# Designing a nanobody against Trypanosoma prefoldin subunit 4

The target, prefoldin subunit 4 from Trypanosoma: MSLLKGKEVEVTQDDQRRICIFARMHRRRKELTATITRLKEQAAKLSDASDELMIADGAMYLFGETFVAIDNDEAGEWLAKEQAQLQRDQETTEEELKLVESQLSDLKAKLYASLGSQVYLEDE

The starting nanobody, numbered sequentially along its chain: QVQLQESGGGLVQAGGSLRLSCVASGRISDDYLMVWFRQAPGKERKFVAAIADGVTIYAESVKGRFTISRDNAKNTVHLQMNSLKPEDTAVYYCHSYDDDTEVDYWGKGTQVTVSS

The predicted pose of the binder on its target:
Amino acid sequence: MSLLKGKEVEVTQDDQRRICIFARMHRRRKELTATITRLKEQAAKLSDASDELMIADGAMYLFGETFVAIDNDEAGEWLAKEQAQLQRDQETTEEELKLVESQLSDLKAKLYASLGSQVYLEDE
Amino acid sequence: QVQLQESGGGLVQAGGSLRLSCVASGRISDDYLMVWFRQAPGKERKFVAAIADGVTIYAESVKGRFTISRDNAKNTVHLQMNSLKPEDTAVYYCHSYDDDTEVDYWGKGTQVTVSS
């Protein structure tokens, strides 16, 4: 059975370039995923503040790091603007994440096509 | 300009372990690809393992037995080789590839001999 041991693999310069690009895109994916998590946390906090505003009658509010004395209608409009901005930011970030994931999938497929099933790529 | 120096090779019995080190002179960015190759007598140089940033690649013949890692503070790449087999006998070469310049750097190699 020693005659059936695993094959050795050759790596071309194109393969090396693809590995480097893959690593850069892998880092970008991690960054984008972390950004989406932060944006969702911020959106949840604004949603909680909006719910409290709908229950409370007239109050002074702390919005982010700013103390504001405003009526409930004006506070509601300000919160809606902030929520809309977070939604746009999240959508933009998710669009970029989809592109990065498509690029990672393409690079992975090309690397396995060139290197064969004789390699394992670990990126998690 | 990068210069690579391997160490840690030697003679070991089958089932044993060795840890190879490759020290680079000069700055290595997170984007540098570091690769271990090996060359058995009369054979072509073959891929063993690679690391670029947080991404690693292993040849099937070594997956689960060998672990590549990087210590950026010491400008060093390691290859932990466990459960060694006689077919792992080879000269092991450290290699770096700079994607920006497309220049390859090679070490002189370190001999690993696994006796049965």
């Amino acid at each position: 059975m020693s005659l059936l041991k695993g094959k050795e693999v050759e790596v071309t310069q194109d393969d090396q370039r693809r590995i480097c690009i893959f690593a850069r895109m892998h880092r970008r994916r991690k960054e984008l995923t972390a950004t989406i998590t932060r944006l969702k946390e911020q959106a949840a906090k604004l949603s909680d503040a909006s719910d409290e505003l709908m229950i409370a009658d007239g109050a002074m509010y702390l919005f982010g790091e700013t103390f504001v004395a405003i009526d409930n209608d004006e506070a509601g409009e300000w919160l809606a603007k902030e929520q809309a901005q977070l939604q746009r930011d999240q959508e933009t970030t998710e669009e970029e994440l989809k592109l990065v994931e498509s690029q990672l999938s393409d690079l992975k497929a090309k690397l396995y096509a060139s290197l064969g099933s004789q390699v394992y790529l670990e990126d998690e | 300009q990068v210069q690579l120096q391997e160490s840690g090779g030697g003679l070991v019995q089958a089932g044993g372990s060795l840890r190879l080190s490759c020290v680079a002179s000069g700055r290595i960015s997170d984007d540098y690809l570091m690769v271990w190759f090996r060359q058995a007598p009369g054979k072509e140089r073959k891929f063993v393992a690679a690391i670029a940033d947080g991404v690693t690649i292993y040849a099937e013949s070594v997956k689960g037995r060998f672990t590549i890692s990087r210590d950026n503070a010491k400008n060093t790449v390691h290859l932990q080789m466990n459960s060694l087999k006689p077919e792992d006998t080879a000269v092991y070469y450290c290699h770096s590839y700079d994607d920006d310049t497309e220049v390859d750097y090679w070490g002189k190699g370190t001999q690993v001999t696994v006796s049965s």

All structures and binding outcomes here are computed predictions, not measurements.

Variant 1. With leucine in place of both Val55 (CDR2) and Tyr97 (CDR3), the binder's predicted affinity falls below that of the starting design, our first baseline. Leu55 trades the target's Ala23 and His26 for Ile19 and Val119. Leu97 keeps target Gln16 but loses Gln13 and Cys20. The whole pose shifts too, so neither substitution can be blamed alone.

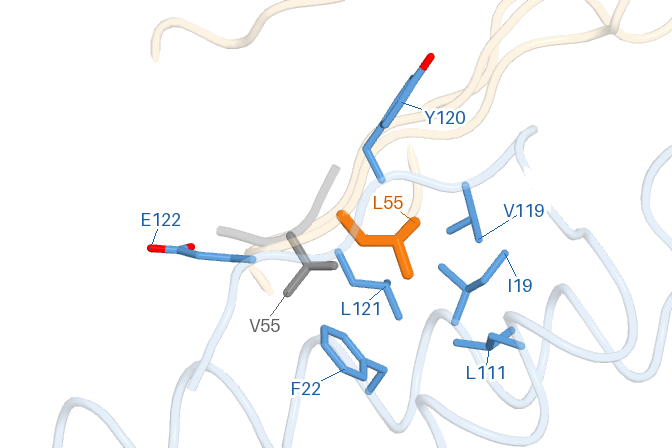
Leucine in place of Val55 near target Ile19, Phe22 and Leu121, with the old side chain gray, the new one orange and target residues blue. The close-ups each come from a single predicted structure, whose polar contacts are dashed; the text counts only contacts that most of the models share.

Variant 2. Phenylalanine in place of Val35 (CDR1) and glutamate in place of Tyr97 are modeled together, and appear to impair binding severely. No reliable pose emerges, so the new contacts are unknown. Val35 only grazes target Gln16 and may lack room for a ring, while glutamate removes the aromatic surface that meets Gln13, Gln16 and Cys20.

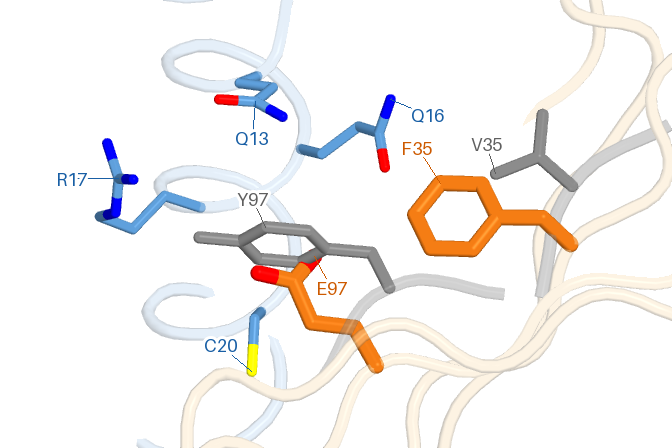
Glutamate in place of Tyr97 and phenylalanine in place of Val35, with target Gln13, Gln16, Arg17 and Cys20.

Variant 3. My read on tyrosine in place of Asp31 (CDR1), with asparagine in place of Asp104 (CDR3), is a predicted gain in affinity. Tyr31 replaces a salt bridge to target Arg27 with a hydrogen bond and close packing, and binder Asp100 picks up a bridge to Arg24. Asp104 hardly reaches the target, whereas Asn104, whose amide can both donate and accept hydrogen bonds, engages Gln13 and Gln16. This pair becomes the baseline.

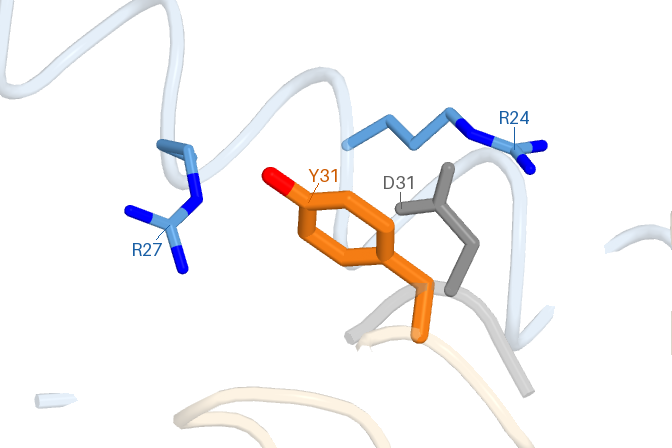
Tyrosine in place of Asp31, with target Arg24 and Arg27.

Variant 4. Glutamate in place of Asp53, serine in place of Thr56 and leucine in place of Ile57, all in CDR2, are expected to lower affinity. Ser56 keeps the backbone hydrogen bond to target Glu122, and Leu57 keeps the contacts with Ile19, Val119 and Leu121. Glu53 touches target Arg27 but loses the salt bridge, suggesting that the shorter acid places its charge better.

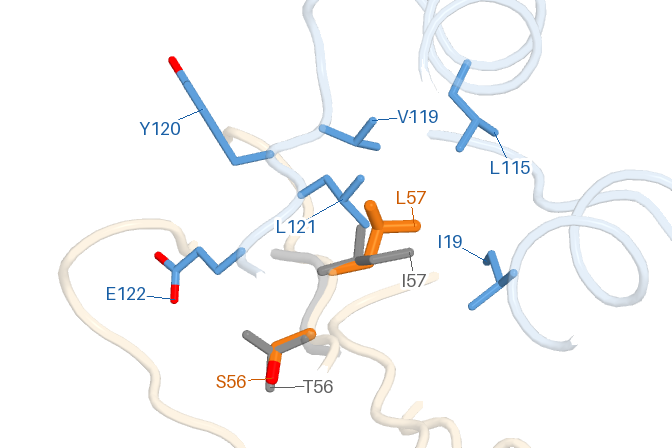
Leucine in place of Ile57 and serine in place of Thr56, with target Ile19, Val119, Leu121 and Glu122.

Variant 5. Under methionine in place of Val55 and phenylalanine in place of Tyr97, predicted affinity moves downward. Phe97 retains tyrosine's partners and adds target Arg17, though it lacks the hydroxyl. Met55, like leucine earlier, leaves the target's Ala23 and His26 for Ile19. A longer side chain may fit this part of the helix less well.

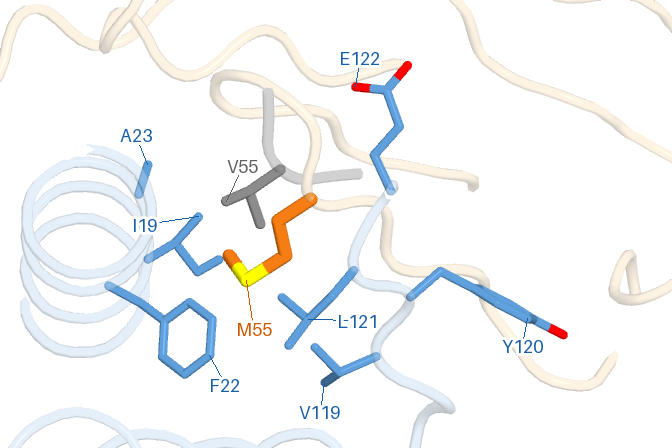
Methionine in place of Val55, with target Ile19, Phe22, Ala23 and Leu121.

Variant 6. Glutamine in place of Tyr31, modeled with lysine in place of Tyr58 (CDR2), appears to leave binding about the same. Gln31 lets go of target Arg27, and binder Asp100 loses its bridge to Arg24. Lys58 keeps the backbone bond to target Tyr120 and adds a salt bridge to Glu122. These effects may cancel, and the baseline stays.

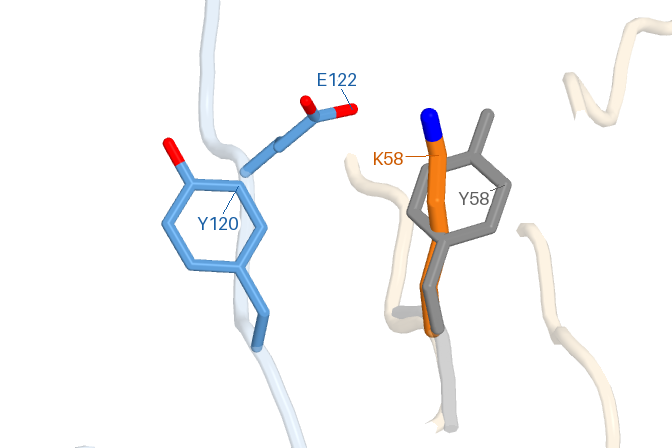
Lysine in place of Tyr58, with target Tyr120 and Glu122.

Variant 7. For leucine in place of Val55 with aspartate in place of Thr56, the prediction points to a loss in affinity. Leu55 again gives up target Ala23 and His26. The backbone bond at position 56 moves from target Glu122 to Tyr120, perhaps because the two acids repel. Farther away, binder Asn104 loses its bond to Gln16.

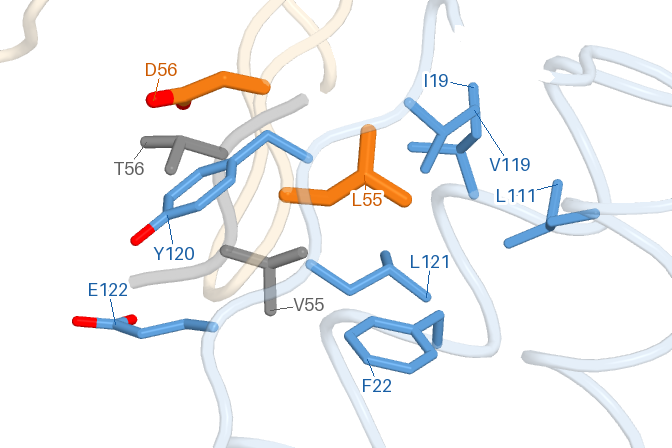
Leucine in place of Val55 and aspartate in place of Thr56, with target Ile19, Phe22, Tyr120 and Glu122.

Variant 8. Glycine in place of Tyr31 and isoleucine in place of Thr56 are expected to reduce affinity. Glycine has no side chain to hold target Arg27, and binder Asp100 again loses Arg24. Ile56 rests against target Glu122 but lacks threonine's backbone bond in this model. Either change could account for the decline.

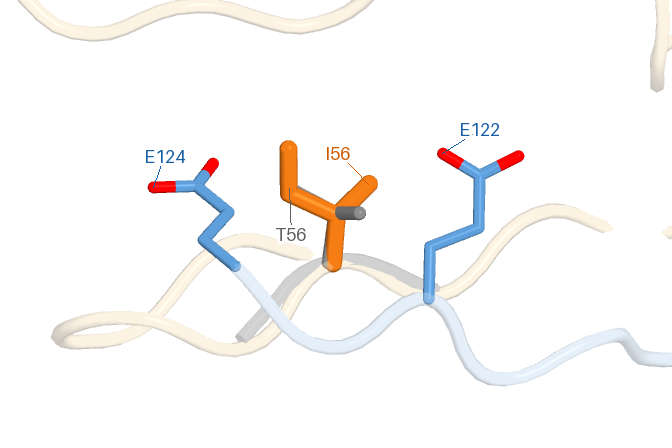
Isoleucine in place of Thr56, with target Glu122 and Glu124.

Variant 9. Under arginine in place of Tyr97 and aspartate in place of Asn104, predicted affinity drops sharply. Arg97 gives up the ring's contacts and brings a positive charge close to target Arg17, where repulsion is likely. Asp104 forfeits the hydrogen bonds to target Gln13 and Gln16.

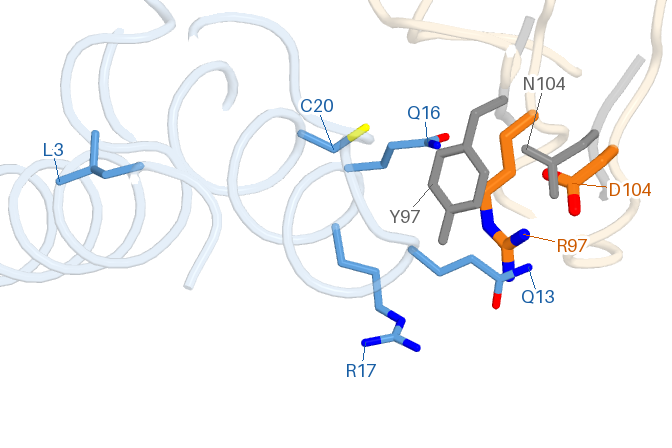
Arginine in place of Tyr97 and aspartate in place of Asn104, with target Gln13, Gln16 and Arg17.

Variant 10. Here the model has tryptophan in place of Tyr97, again with aspartate in place of Asn104, and binding appears to weaken. Trp97 covers tyrosine's patch plus target Arg17, but Asp104 still lacks the glutamine bonds. The loss is milder than in variant 9, which differs only at position 97, so this site seems to prefer a neutral ring to arginine.

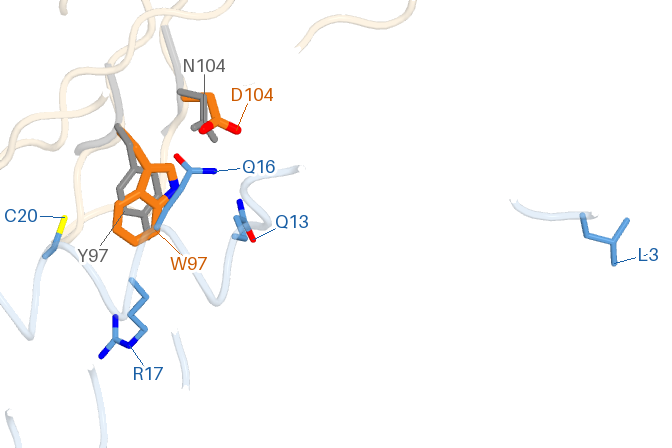
Tryptophan in place of Tyr97 and aspartate in place of Asn104, with target Gln13, Gln16, Arg17 and Cys20.

Variant 11. I read leucine in place of Ile57, methionine in place of Tyr58 and leucine in place of Ala59 (CDR2) as a predicted gain in affinity. Leu57 keeps the same hydrophobic partners. Met58 preserves the backbone bond to target Tyr120 and now lies against that residue instead of Glu122, a pairing that suits a flexible, nonpolar side chain. Leu59 only brushes target Gln118 and Tyr120. The credit cannot be divided, and all three enter the baseline.

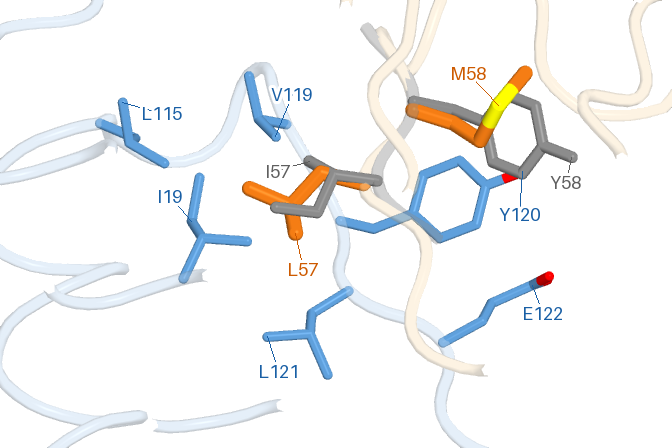
Leucine in place of Ile57 and methionine in place of Tyr58, with target Ile19, Val119, Tyr120 and Leu121.

Variant 12. Serine in place of Leu33 (CDR1) and isoleucine in place of Leu59 are expected to lower affinity greatly. Leu33 sits against target Gln16 and Ile19, which the small, polar serine scarcely reaches. Binder Asp99 also loses Cys20, and Asn104 loses its glutamine bonds. Position 59 is peripheral before and after, so position 33 seems the likelier cause.

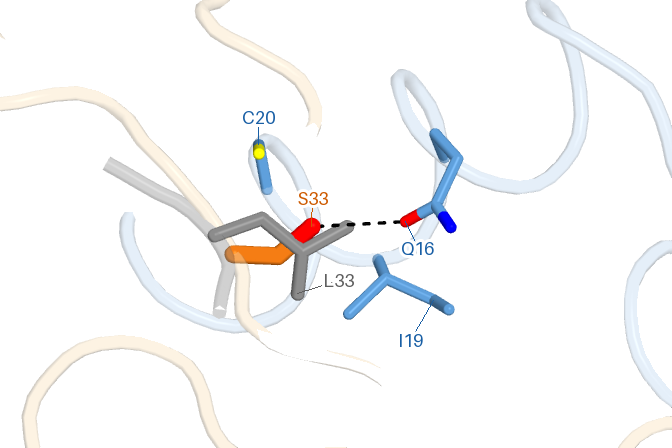
Serine in place of Leu33, with target Gln16, Ile19 and Cys20.

Variant 13. Under aspartate in place of Tyr32 (CDR1) and isoleucine in place of Thr56, predicted affinity moves upward. Neither residue at position 32 makes lasting contact with the target. Ile56 leans on target Glu122 and, unlike in variant 8, keeps the backbone bond, while binder Val55 loses Leu121. These modest changes do not fully explain the gain. Both substitutions join the baseline.

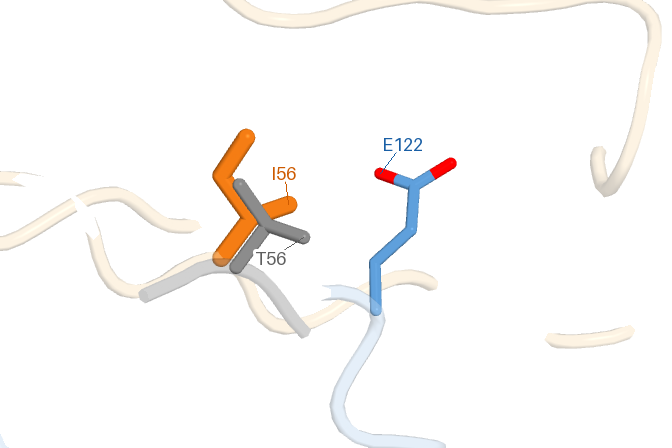
Isoleucine in place of Thr56, with target Glu122.

Variant 14. Modeling valine in place of Ile56 and asparagine in place of Leu57 suggests badly impaired binding. Val56 still bonds to the backbone of target Glu122. Asn57 also bonds there and retains Leu121, but abandons Ile19 and Val119. Binder Asp30 and Tyr31 lose their polar links to Arg27. A new hydrogen bond probably cannot repay the cost of putting an amide in a hydrophobic site.

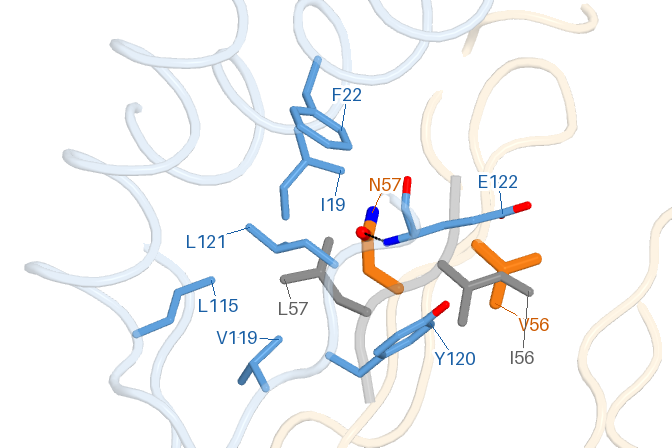
Asparagine in place of Leu57 and valine in place of Ile56, with target Ile19, Val119, Leu121 and Glu122.

Variant 15. My read on isoleucine in place of Leu33, with serine in place of Met58, is a large predicted loss in affinity. Both keep their partners, and Ile33 adds target Cys20, so their own contacts do not explain it. Neighboring binder residues offer a hint of poorer fit: Leu57 trades target Ile19 for Leu115, Ile56 no longer leans on Glu122, and Glu60 loses Tyr120.

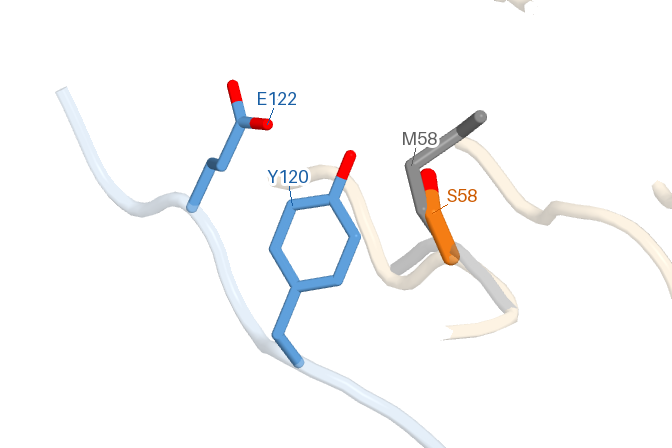
Serine in place of Met58, with target Tyr120 and Glu122.

Variant 16. Alanine in place of Val55 and tryptophan in place of Tyr97 are expected to cut affinity substantially. Ala55 keeps target Phe22 and Ala23 but falls short of His26. Trp97 loses target Gln13, as does binder Asn104. Alanine may underfill its site, and the larger ring may disturb its neighbor.

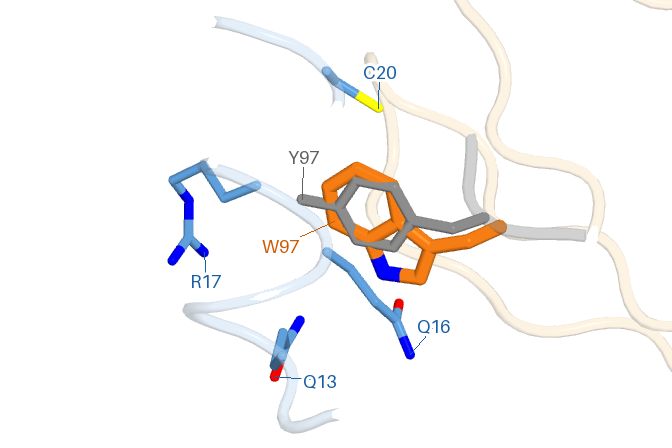
Tryptophan in place of Tyr97, with target Gln13, Gln16, Arg17 and Cys20.

Variant 17. Under glutamate in place of both Tyr97 and Asp99 (CDR3), predicted affinity falls steeply. Glu97 only skims target Gln13 and Gln16 and forms no salt bridge with Arg17. Glu99 keeps the bridge to target Arg24 but loses Cys20. Even on this positively charged helix, an acid seems a poor replacement for the ring.

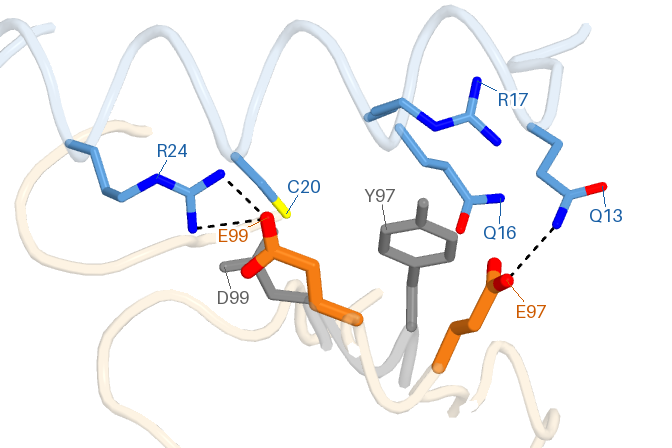
Glutamate in place of Tyr97 and Asp99, with target Gln13, Gln16, Arg17, Cys20 and Arg24.

The best design is variant 13, predicted to bind far better than the start. It carries Tyr31, Asp32, Ile56, Leu57, Met58, Leu59 and Asn104.

Its sequence: QVQLQESGGGLVQAGGSLRLSCVASGRISDYDLMVWFRQAPGKERKFVAAIADGVILMLESVKGRFTISRDNAKNTVHLQMNSLKPEDTAVYYCHSYDDDTEVNYWGKGTQVTVSS

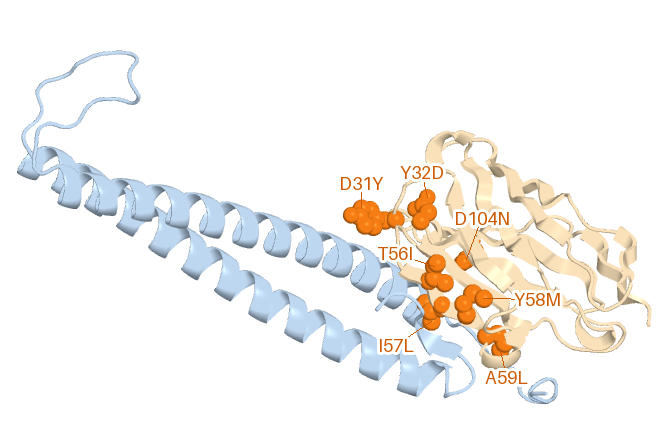
The final complex, with the target pale blue, the binder pale orange and the side chains that differ from the start as orange spheres.

The predictions favor a binder that holds both the target's helix from Gln13 to Arg27 and its strand around Tyr120. Along the helix, they favor acids at binder positions 30, 53, 99 and 102 facing the arginines, tyrosine at 31 against Arg27, and asparagine at 104 bonding to Gln13 and Gln16. Tyr97 and Val55 appear well sized for their sites, since every variant replacing either fares worse, though always alongside another substitution.

The hydrophobic contacts come largely from binder Leu33 against Ile19, Leu57 against Ile19, Val119 and Leu121, and framework Phe47 against Val9, Val11 and Val119. Binder positions 56, 58 and 60 make backbone hydrogen bonds to Glu122, Tyr120 and Gln118, and the best design has nonpolar side chains at 56 and 58. The predictions argue against either charge at 97, polar residues at 33 or 57, resizing Val55, lengthening Asp53, and an acid at 56 or 104.